# A minibinder on the flank of guanylate kinase

The surface this binder covers on guanylate kinase from Bdellovibrionales is a pair of helices, greasy between them and charged at the margins, with a strand and another helix alongside. The 65-residue binder lays two helices and a short N-terminal tail across it.

The target is: MQKAFFLIVGPSGVGKTSLIKRLLADFPNKIYDTITCTTRSMRPGEQEGQPYYFLTDQRFMELTKESYFAEWAVVHGYKYGTPKEELEKAWKKGFLIIMDIDIQGAQTLMKNYDLVSIFIHPPHIDSLIKRLNQRDDGKAANLEKRMETAIKEIDLAHKCSYEIVNDNLEDAYAQLKKLVEESLNRL

The starting design is: VFRISPKYRRQLRKLKPGFKAIRKALKQARKAARDGDGDDDDDELDEKVRSIIRSQLEPLRRILQ

Modelled complex:
């Protein structure tokens, strides 16, 4: 059975969410964006399963010990994890899975799964330097963490199957759509 | 198959060593703080670390020109 698995990677704010949203709208019965678990509190307008399964920290840790997650990471002080059963359920139904996750989770998935990875670059390379200049709460650890994330992103980009610069959203989408269509045609 | 432009790739190649040099400078600064006078507090070390990072960003921007 062919397990179609696409991973969208890149810096925060580069347009990954917009690109995935358009793909889901264009292929509503062929592409699945998996539902992840989080330990953050539900916000107004959210509900269980939309956009997350909301867990206590204790329950999340129990599931981690049971190897329930295909990947998990701490992002902004909260845990996020992708249930293995969400992946298998979607593949059993014949869906192509597409995911946008943090860099730690991306590295885990790329190590453990046969997938197509696509790195989305910002239109100008100095955007990575500008992120380091953004105001923080005055904590050196936050600035240092942004620098380490940038290094990991540079390292990850050349390991991805494809790289796309999002200089024009329509052009970036057309490129991404073509790759996805080619994969869908093989299912 | 999509690829980034040769200019963009050259900029990425130059940027990574620049960040790694900053990382090395931070490690040396933290080591010096541990080996030196015990009067430094966390706020002073935080300011020194931020100063090192920000002072190195303009040379990186020049590399990208």
């Amino acid at each position: 059975m062919q397990k179609a698995f696409f991973l969208i990677v890149g810096p925060s704010g580069v347009g990954k969410t917009s690109l995935i949203k358009r793909l889901l709208a264009d292929f509503p019965n062929k592409i699945y964006d998996t539902i992840t678990c989080t330990t953050r509190s539900m916000r107004p307008g959210e509900q269980e399963g939309q956009p997350y399964y909301f867990l206590t920290d204790q329950r999340f840790m129990e599931l981690t010990k049971e190897s329930y997650f295909a990947e998990w990471a701490v992002v902004h002080g909260y845990k996020y994890g992708t249930p293995k059963e969400e992946l298998e359920k979607a593949w059993k139904k014949g869906f192509l899975i597409i995911m946008d996750i943090d860099i730690q989770g991306a590295q885990t998935l790329m190590k453990n799964y046969d997938l197509v990875s696509i790195f989305i670059h910002p239109p100008h390379i100095d955007s990575l330097i500008k992120r380091l200049n953004q105001r923080d709460d005055g904590k050196a650890a936050n600035l240092e963490k942004r620098m380490e994330t940038a290094i990991k992103e540079i390292d990850l980009a050349h390991k991805c199957s494809y790289e796309i610069v999002n200089d024009n959203l329509e052009d970036a989408y057309a490129q991404l759509k073509k790759l996805v269509e080619e994969s869908l045609n093989r299912l | 198959v999509f690829r980034i432009s040769p200019k963009y790739r050259r900029q990425l190649r130059k940027l990574k060593p620049g960040f790694k040099a900053i990382r090395k400078a931070l490690k040396q600064a933290r080591k010096a703080a541990r080996d030196g006078d015990g009067d430094d507090d966390d706020d002073e070390l935080d300011e020194k670390v931020r100063s090192i990072i920000r002072s190195q960003l303009e040379p990186l921007r020049r590399i990208l020109q």

Binder helix 1 runs past the target's I125, I154, I151 and M147, helix 2 passes A140 and I129, and the tail lies near Y162 and V165. All structures and effects on binding here are computed, not measured. Each step is compared with the parent sequence, the best design so far. Edited positions always belong to the binder, and residues numbered above 65 to the target.

## The middle of helix 1

K20L replaces a lysine that only grazes the target's I151. Would you expect it to loosen the predicted hold? No, the computed hold tightens, and the edit joins the parent sequence. L20 settles against I151, probably because a branched hydrocarbon covers an isoleucine better than a flexible, charged chain does.

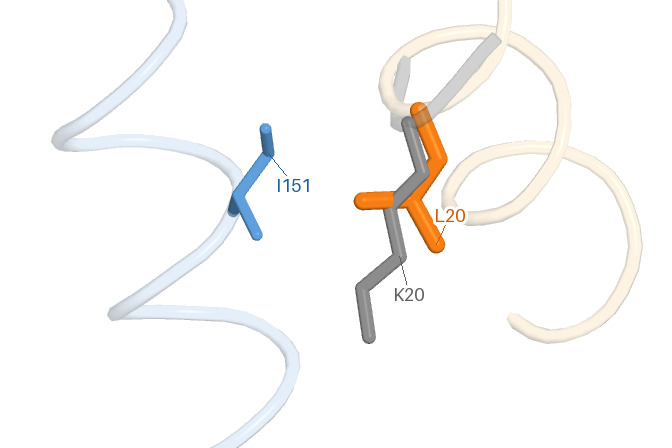
K20L beside I151, with the old side chain gray, the new one orange and the target's residues blue. Dashes in these pictures mark polar contacts in a single prediction; the text follows the consensus of the predictions, so the two can differ.

In L15V/R23I, the outgoing leucine touches I125, L128, I129 and I154, and the arginine forms a salt bridge with E148. Does the pair make the binder stick better in the model? Yes, predicted binding improves, and both edits are kept. V15 touches only I154, while I23 lies against E144, M147 and E148. Elsewhere, F19 reaches I129 and L26 reaches L143. Nonpolar packing may be worth more here than an exposed salt bridge, but neither edit can claim the gain alone.

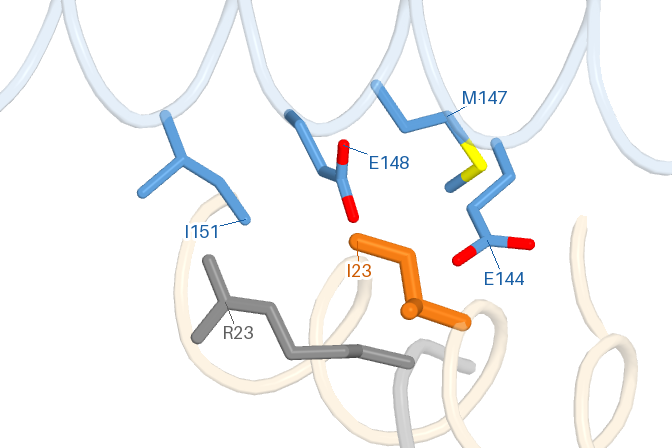
R23I among E144, M147, E148 and I151.

## Helix 2 and the tail

L57 in helix 2 rests on I129. Is L57R likely to harm predicted binding? Yes, it comes out worse and is dropped. R57 hydrogen-bonds to N133 but gives up I129, which suggests that a polar contact is poor compensation for placing a charge on this greasy patch.

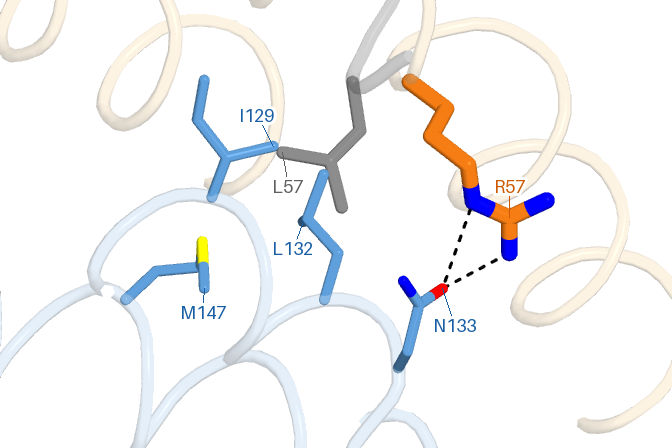
L57R with I129, L132, N133 and M147.

R3, in the tail, hardly meets E163. Would you expect R3Y to weaken the modelled grip? No, it is essentially unchanged, so R3 stays. The tyrosine merely brushes E163, I164, V165 and Q175, apparently too lightly to matter.

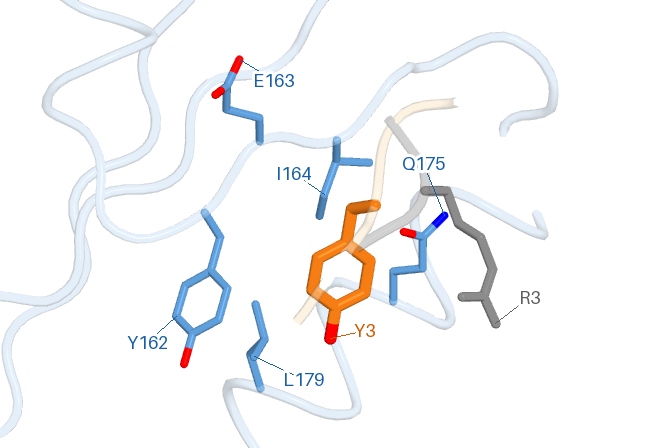
R3Y near Y162, E163, I164, Q175 and L179.

Its neighbor F2 lies on Y162 and E163. Does F2P improve computed binding? No, it stays roughly where it was, and the edit is set aside. Proline touches Y162, I164, Q175 and L179, so this patch seems not to require an aromatic ring.

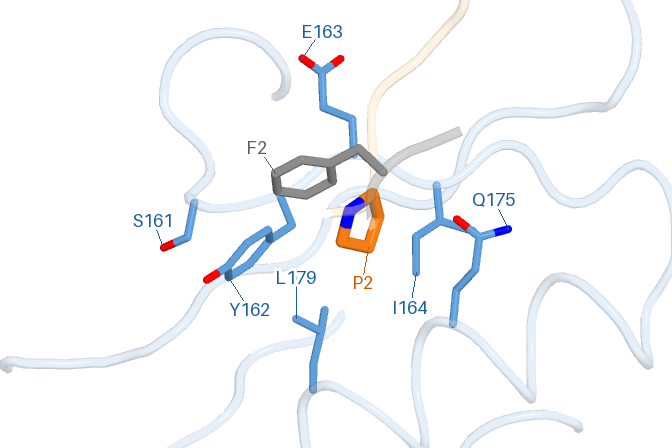
F2P beside the S161 to I164 stretch, Q175 and L179.

## The faces of both helices

F19Y/L57Y changes a phenylalanine nestled among I129, L132, M147, A150 and I151, along with the leucine on I129. Is this likely to be harmful in the prediction? Yes, severely, and the parent sequence stands. Y19 loses I129 and hydrogen-bonds to the backbone of L128, while Y57 contacts I129, L132 and N133. A hydroxyl in a nonpolar pocket may be costly, as may extra bulk at 57, but this step cannot separate the two.

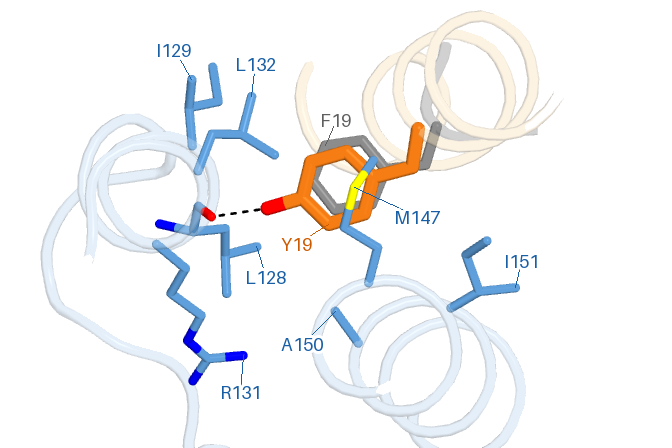
F19Y surrounded by L128, I129, R131, L132, M147, A150 and I151.

Q11 in helix 1 just skims I125. Would you expect Q11K to loosen the computed hold? No, it is predicted to tighten, and K11 is carried forward. The lysine is equally distant from I125, although the tail gains contacts, V1 with Y162 and F2 with Q175. Nothing at position 11 itself explains the improvement.

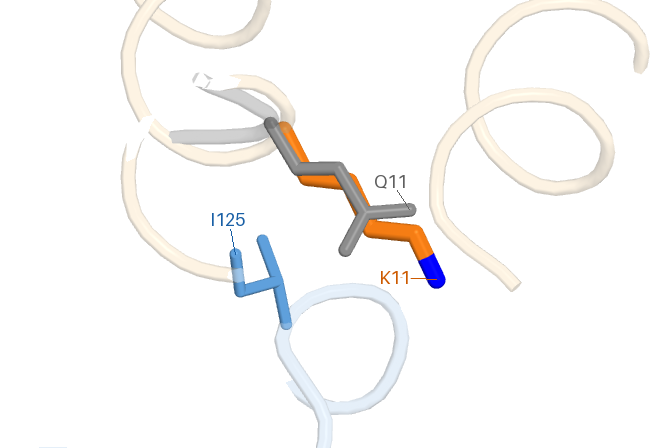
Q11K next to I125.

I23D/L57R removes the isoleucine lying on E144, M147 and E148 and the leucine on I129. Does it make for a stickier binder in the model? No, predicted binding is far worse, and both edits are discarded. The model finds no reliable placement, so there are no new contacts to read. L57R alone did less damage on an earlier parent sequence, which suggests that aspartate adds to the harm, plausibly through repulsion from the two glutamates.

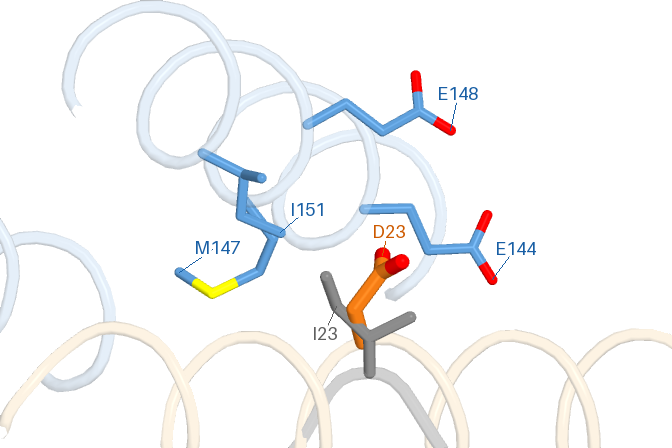
I23D with E144, M147, E148 and I151.

## The tail beside the target's strand

In the current parent sequence, F2 leans on Q175, K178 and L179. Is F2P likely to hurt predicted binding in this setting? No, it looks neutral and is not adopted. Proline again finds Y162, I164, Q175 and L179. A distant salt bridge between the binder's K27 and E148 disappears without evident cost.

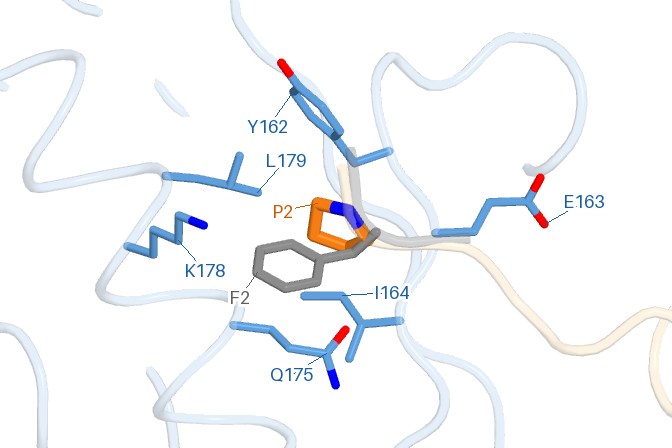
F2P among Y162, E163, I164, Q175, K178 and L179.

F2L replaces the same ring on Q175, K178 and L179. Would you expect the modelled hold to slacken? No, it is about the same, and F2 remains. Leucine covers the residues that proline did and makes a backbone-to-backbone hydrogen bond with E163. Quite different nonpolar shapes evidently fit here.

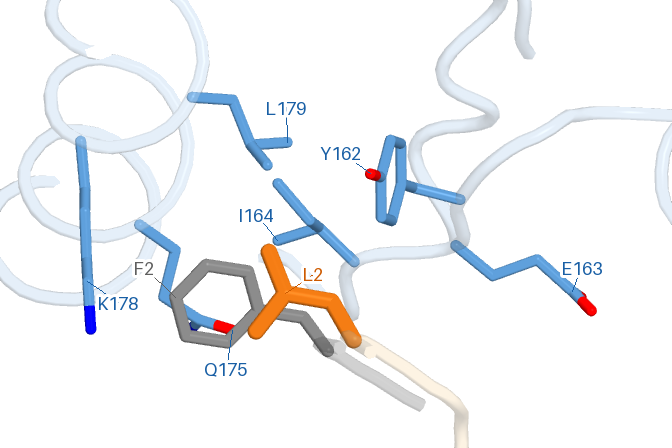
F2L among Y162, E163, I164, Q175, K178 and L179.

## The tail and the start of helix 2

I4V/V49M shortens a tail residue that sits on H121 and V165 and lengthens a helix 2 residue that sits on A140. Does the binder stick better in the prediction? Yes, computed binding improves, and both edits enter the parent sequence. Each new side chain keeps its predecessor's partners. Around them, R50 and I53 gain contact with A140, and D46 hydrogen-bonds to its backbone. Helix 2 may be seating more snugly, though the credit belongs to the pair.

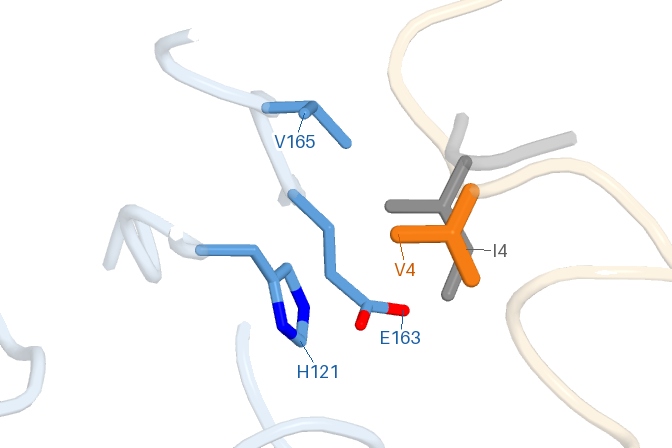
I4V with H121, E163 and V165.

Besides that hydrogen bond to A140, D46 touches K139. Is D46E likely to damage predicted binding? No, it appears neutral, so D46 stays. Glutamate loses the K139 contact but preserves the hydrogen bond, which either acid seems able to supply.

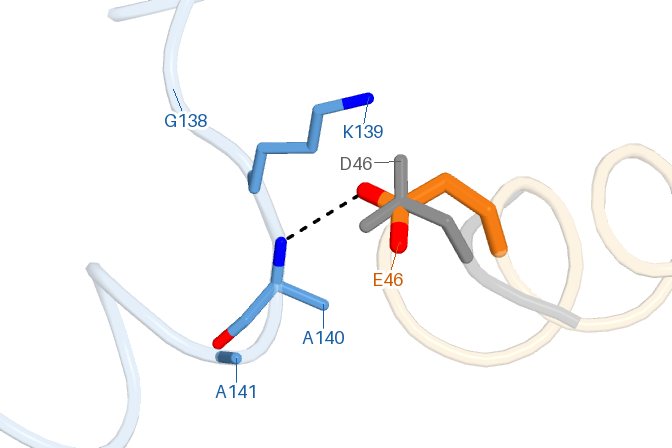
D46E beside G138, K139, A140 and A141.

For F2L/D41T, F2 now rests on Y162, Q175 and L179 with its backbone bonded to E163, while D41 sits in a loop with no lasting target contact. Would you expect a looser hold in the model? No, the predicted hold is much the same, and neither edit is kept. L2 retains those contacts and adds I164. T41 also stays clear of the target, so it presumably has little to offer.

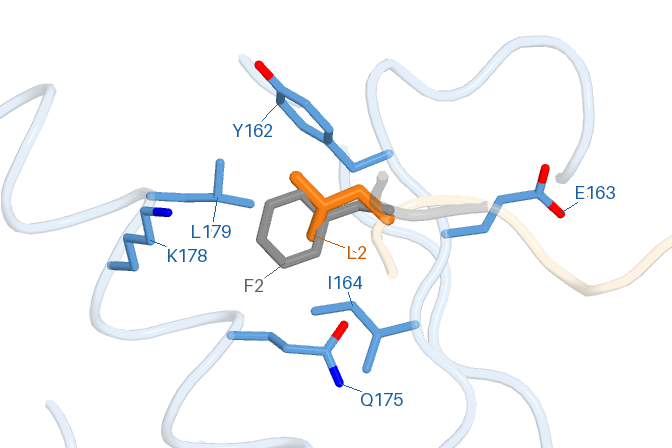
F2L near Y162, E163, I164, Q175, K178 and L179.

F2L/D46E changes that same phenylalanine and the aspartate on K139 and A140. Do the two together improve computed binding? No, it barely moves, and the parent sequence is retained. L2 loses Q175 but keeps its other partners, E46 keeps both of its own, and R50 gains a salt bridge with D136. That extra charge pair brings no evident benefit, in line with each edit's neutral showing alone.

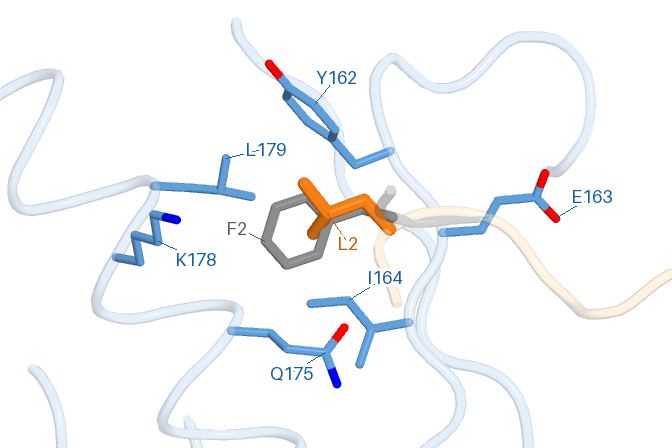
F2L, the tail edit of this pair, with Y162, E163, I164, Q175, K178 and L179.

## The two ends of the binder

R61Y/L64G alters the end of helix 2, where R61 lies on I129 near the like-charged K130, and L64 covers I125, D126 and I129. Is it likely to harm predicted binding? Yes, the design fares worse and is dropped. Y61 touches D126 and hydrogen-bonds to K130, and G64 makes only a backbone hydrogen bond with D126. Both positions let go of I129. The lost packing probably outweighs relief from charge repulsion, and glycine may also fray the helix, but the blame cannot be divided.

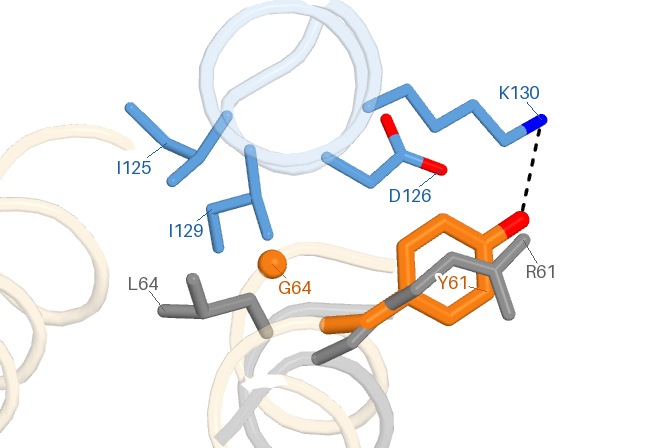
R61Y/L64G with I125, D126, I129 and K130.

Back in the tail, F2L by itself replaces the ring on Y162, Q175 and L179. Would you expect it to weaken this parent sequence's modelled grip? No, the prediction is about level, and F2 stays. Leucine reproduces those contacts and the backbone bond to E163, so it appears to be an even exchange.

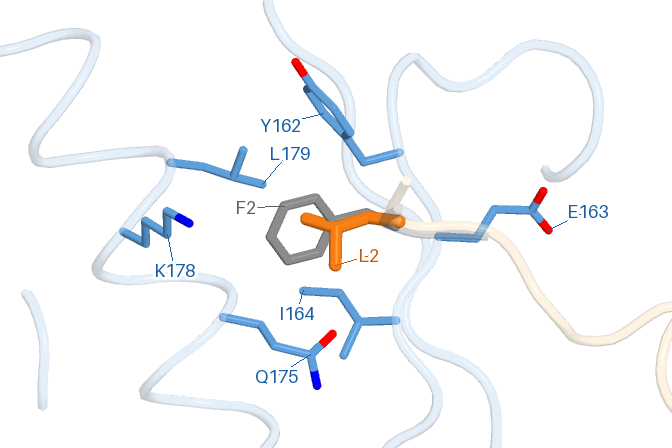
F2L on its own beside Y162, E163, I164, Q175, K178 and L179.

## The whole interface

The best design carries I4V/Q11K/L15V/K20L/R23I/V49M. It is predicted to bind far better than the start, with a confidently modelled interface.

Its sequence is: VFRVSPKYRRKLRKVKPGFLAIIKALKQARKAARDGDGDDDDDELDEKMRSIIRSQLEPLRRILQ

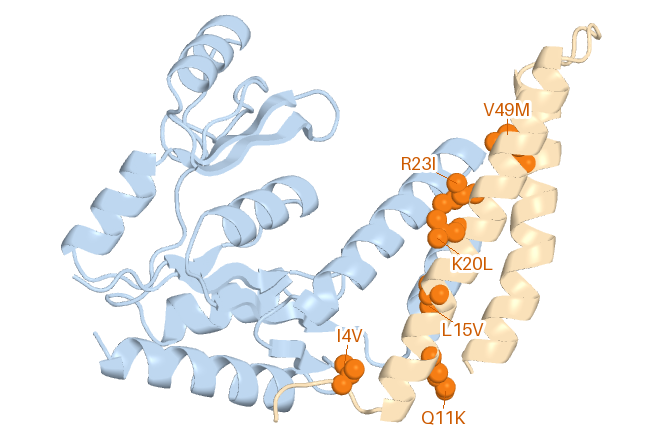
The final complex, with the target pale blue, the binder pale orange and the side chains that differ from the start as orange spheres.

What does this target want? The predictions favor continuous nonpolar cover over its I125, I129, L132, M147, I151 and I154. On the binder, that means phenylalanine at 19, leucine at 20 and 57, and aliphatic side chains at 12, 15, 23, 53, 60 and 64. Of these, only 20 and 57 are tested by single edits. Lysine is favored over glutamine at 11, for unclear reasons, and V4 and M49 are favored as a pair.

Around this core, the model places Y8 against H121 and I125, and salt bridges from R9 to E163, K16 to D155 and R30 to E144, all left unedited. Position 2 accepts phenylalanine, leucine or proline, position 3 arginine or tyrosine, and position 46 either acid.

The predictions argue against arginine at 57, especially with an acid at 23, against tyrosines at 19 and 57 together, and against R61Y/L64G. On this surface, a new hydrogen bond does not appear to repay the loss of packing on I129.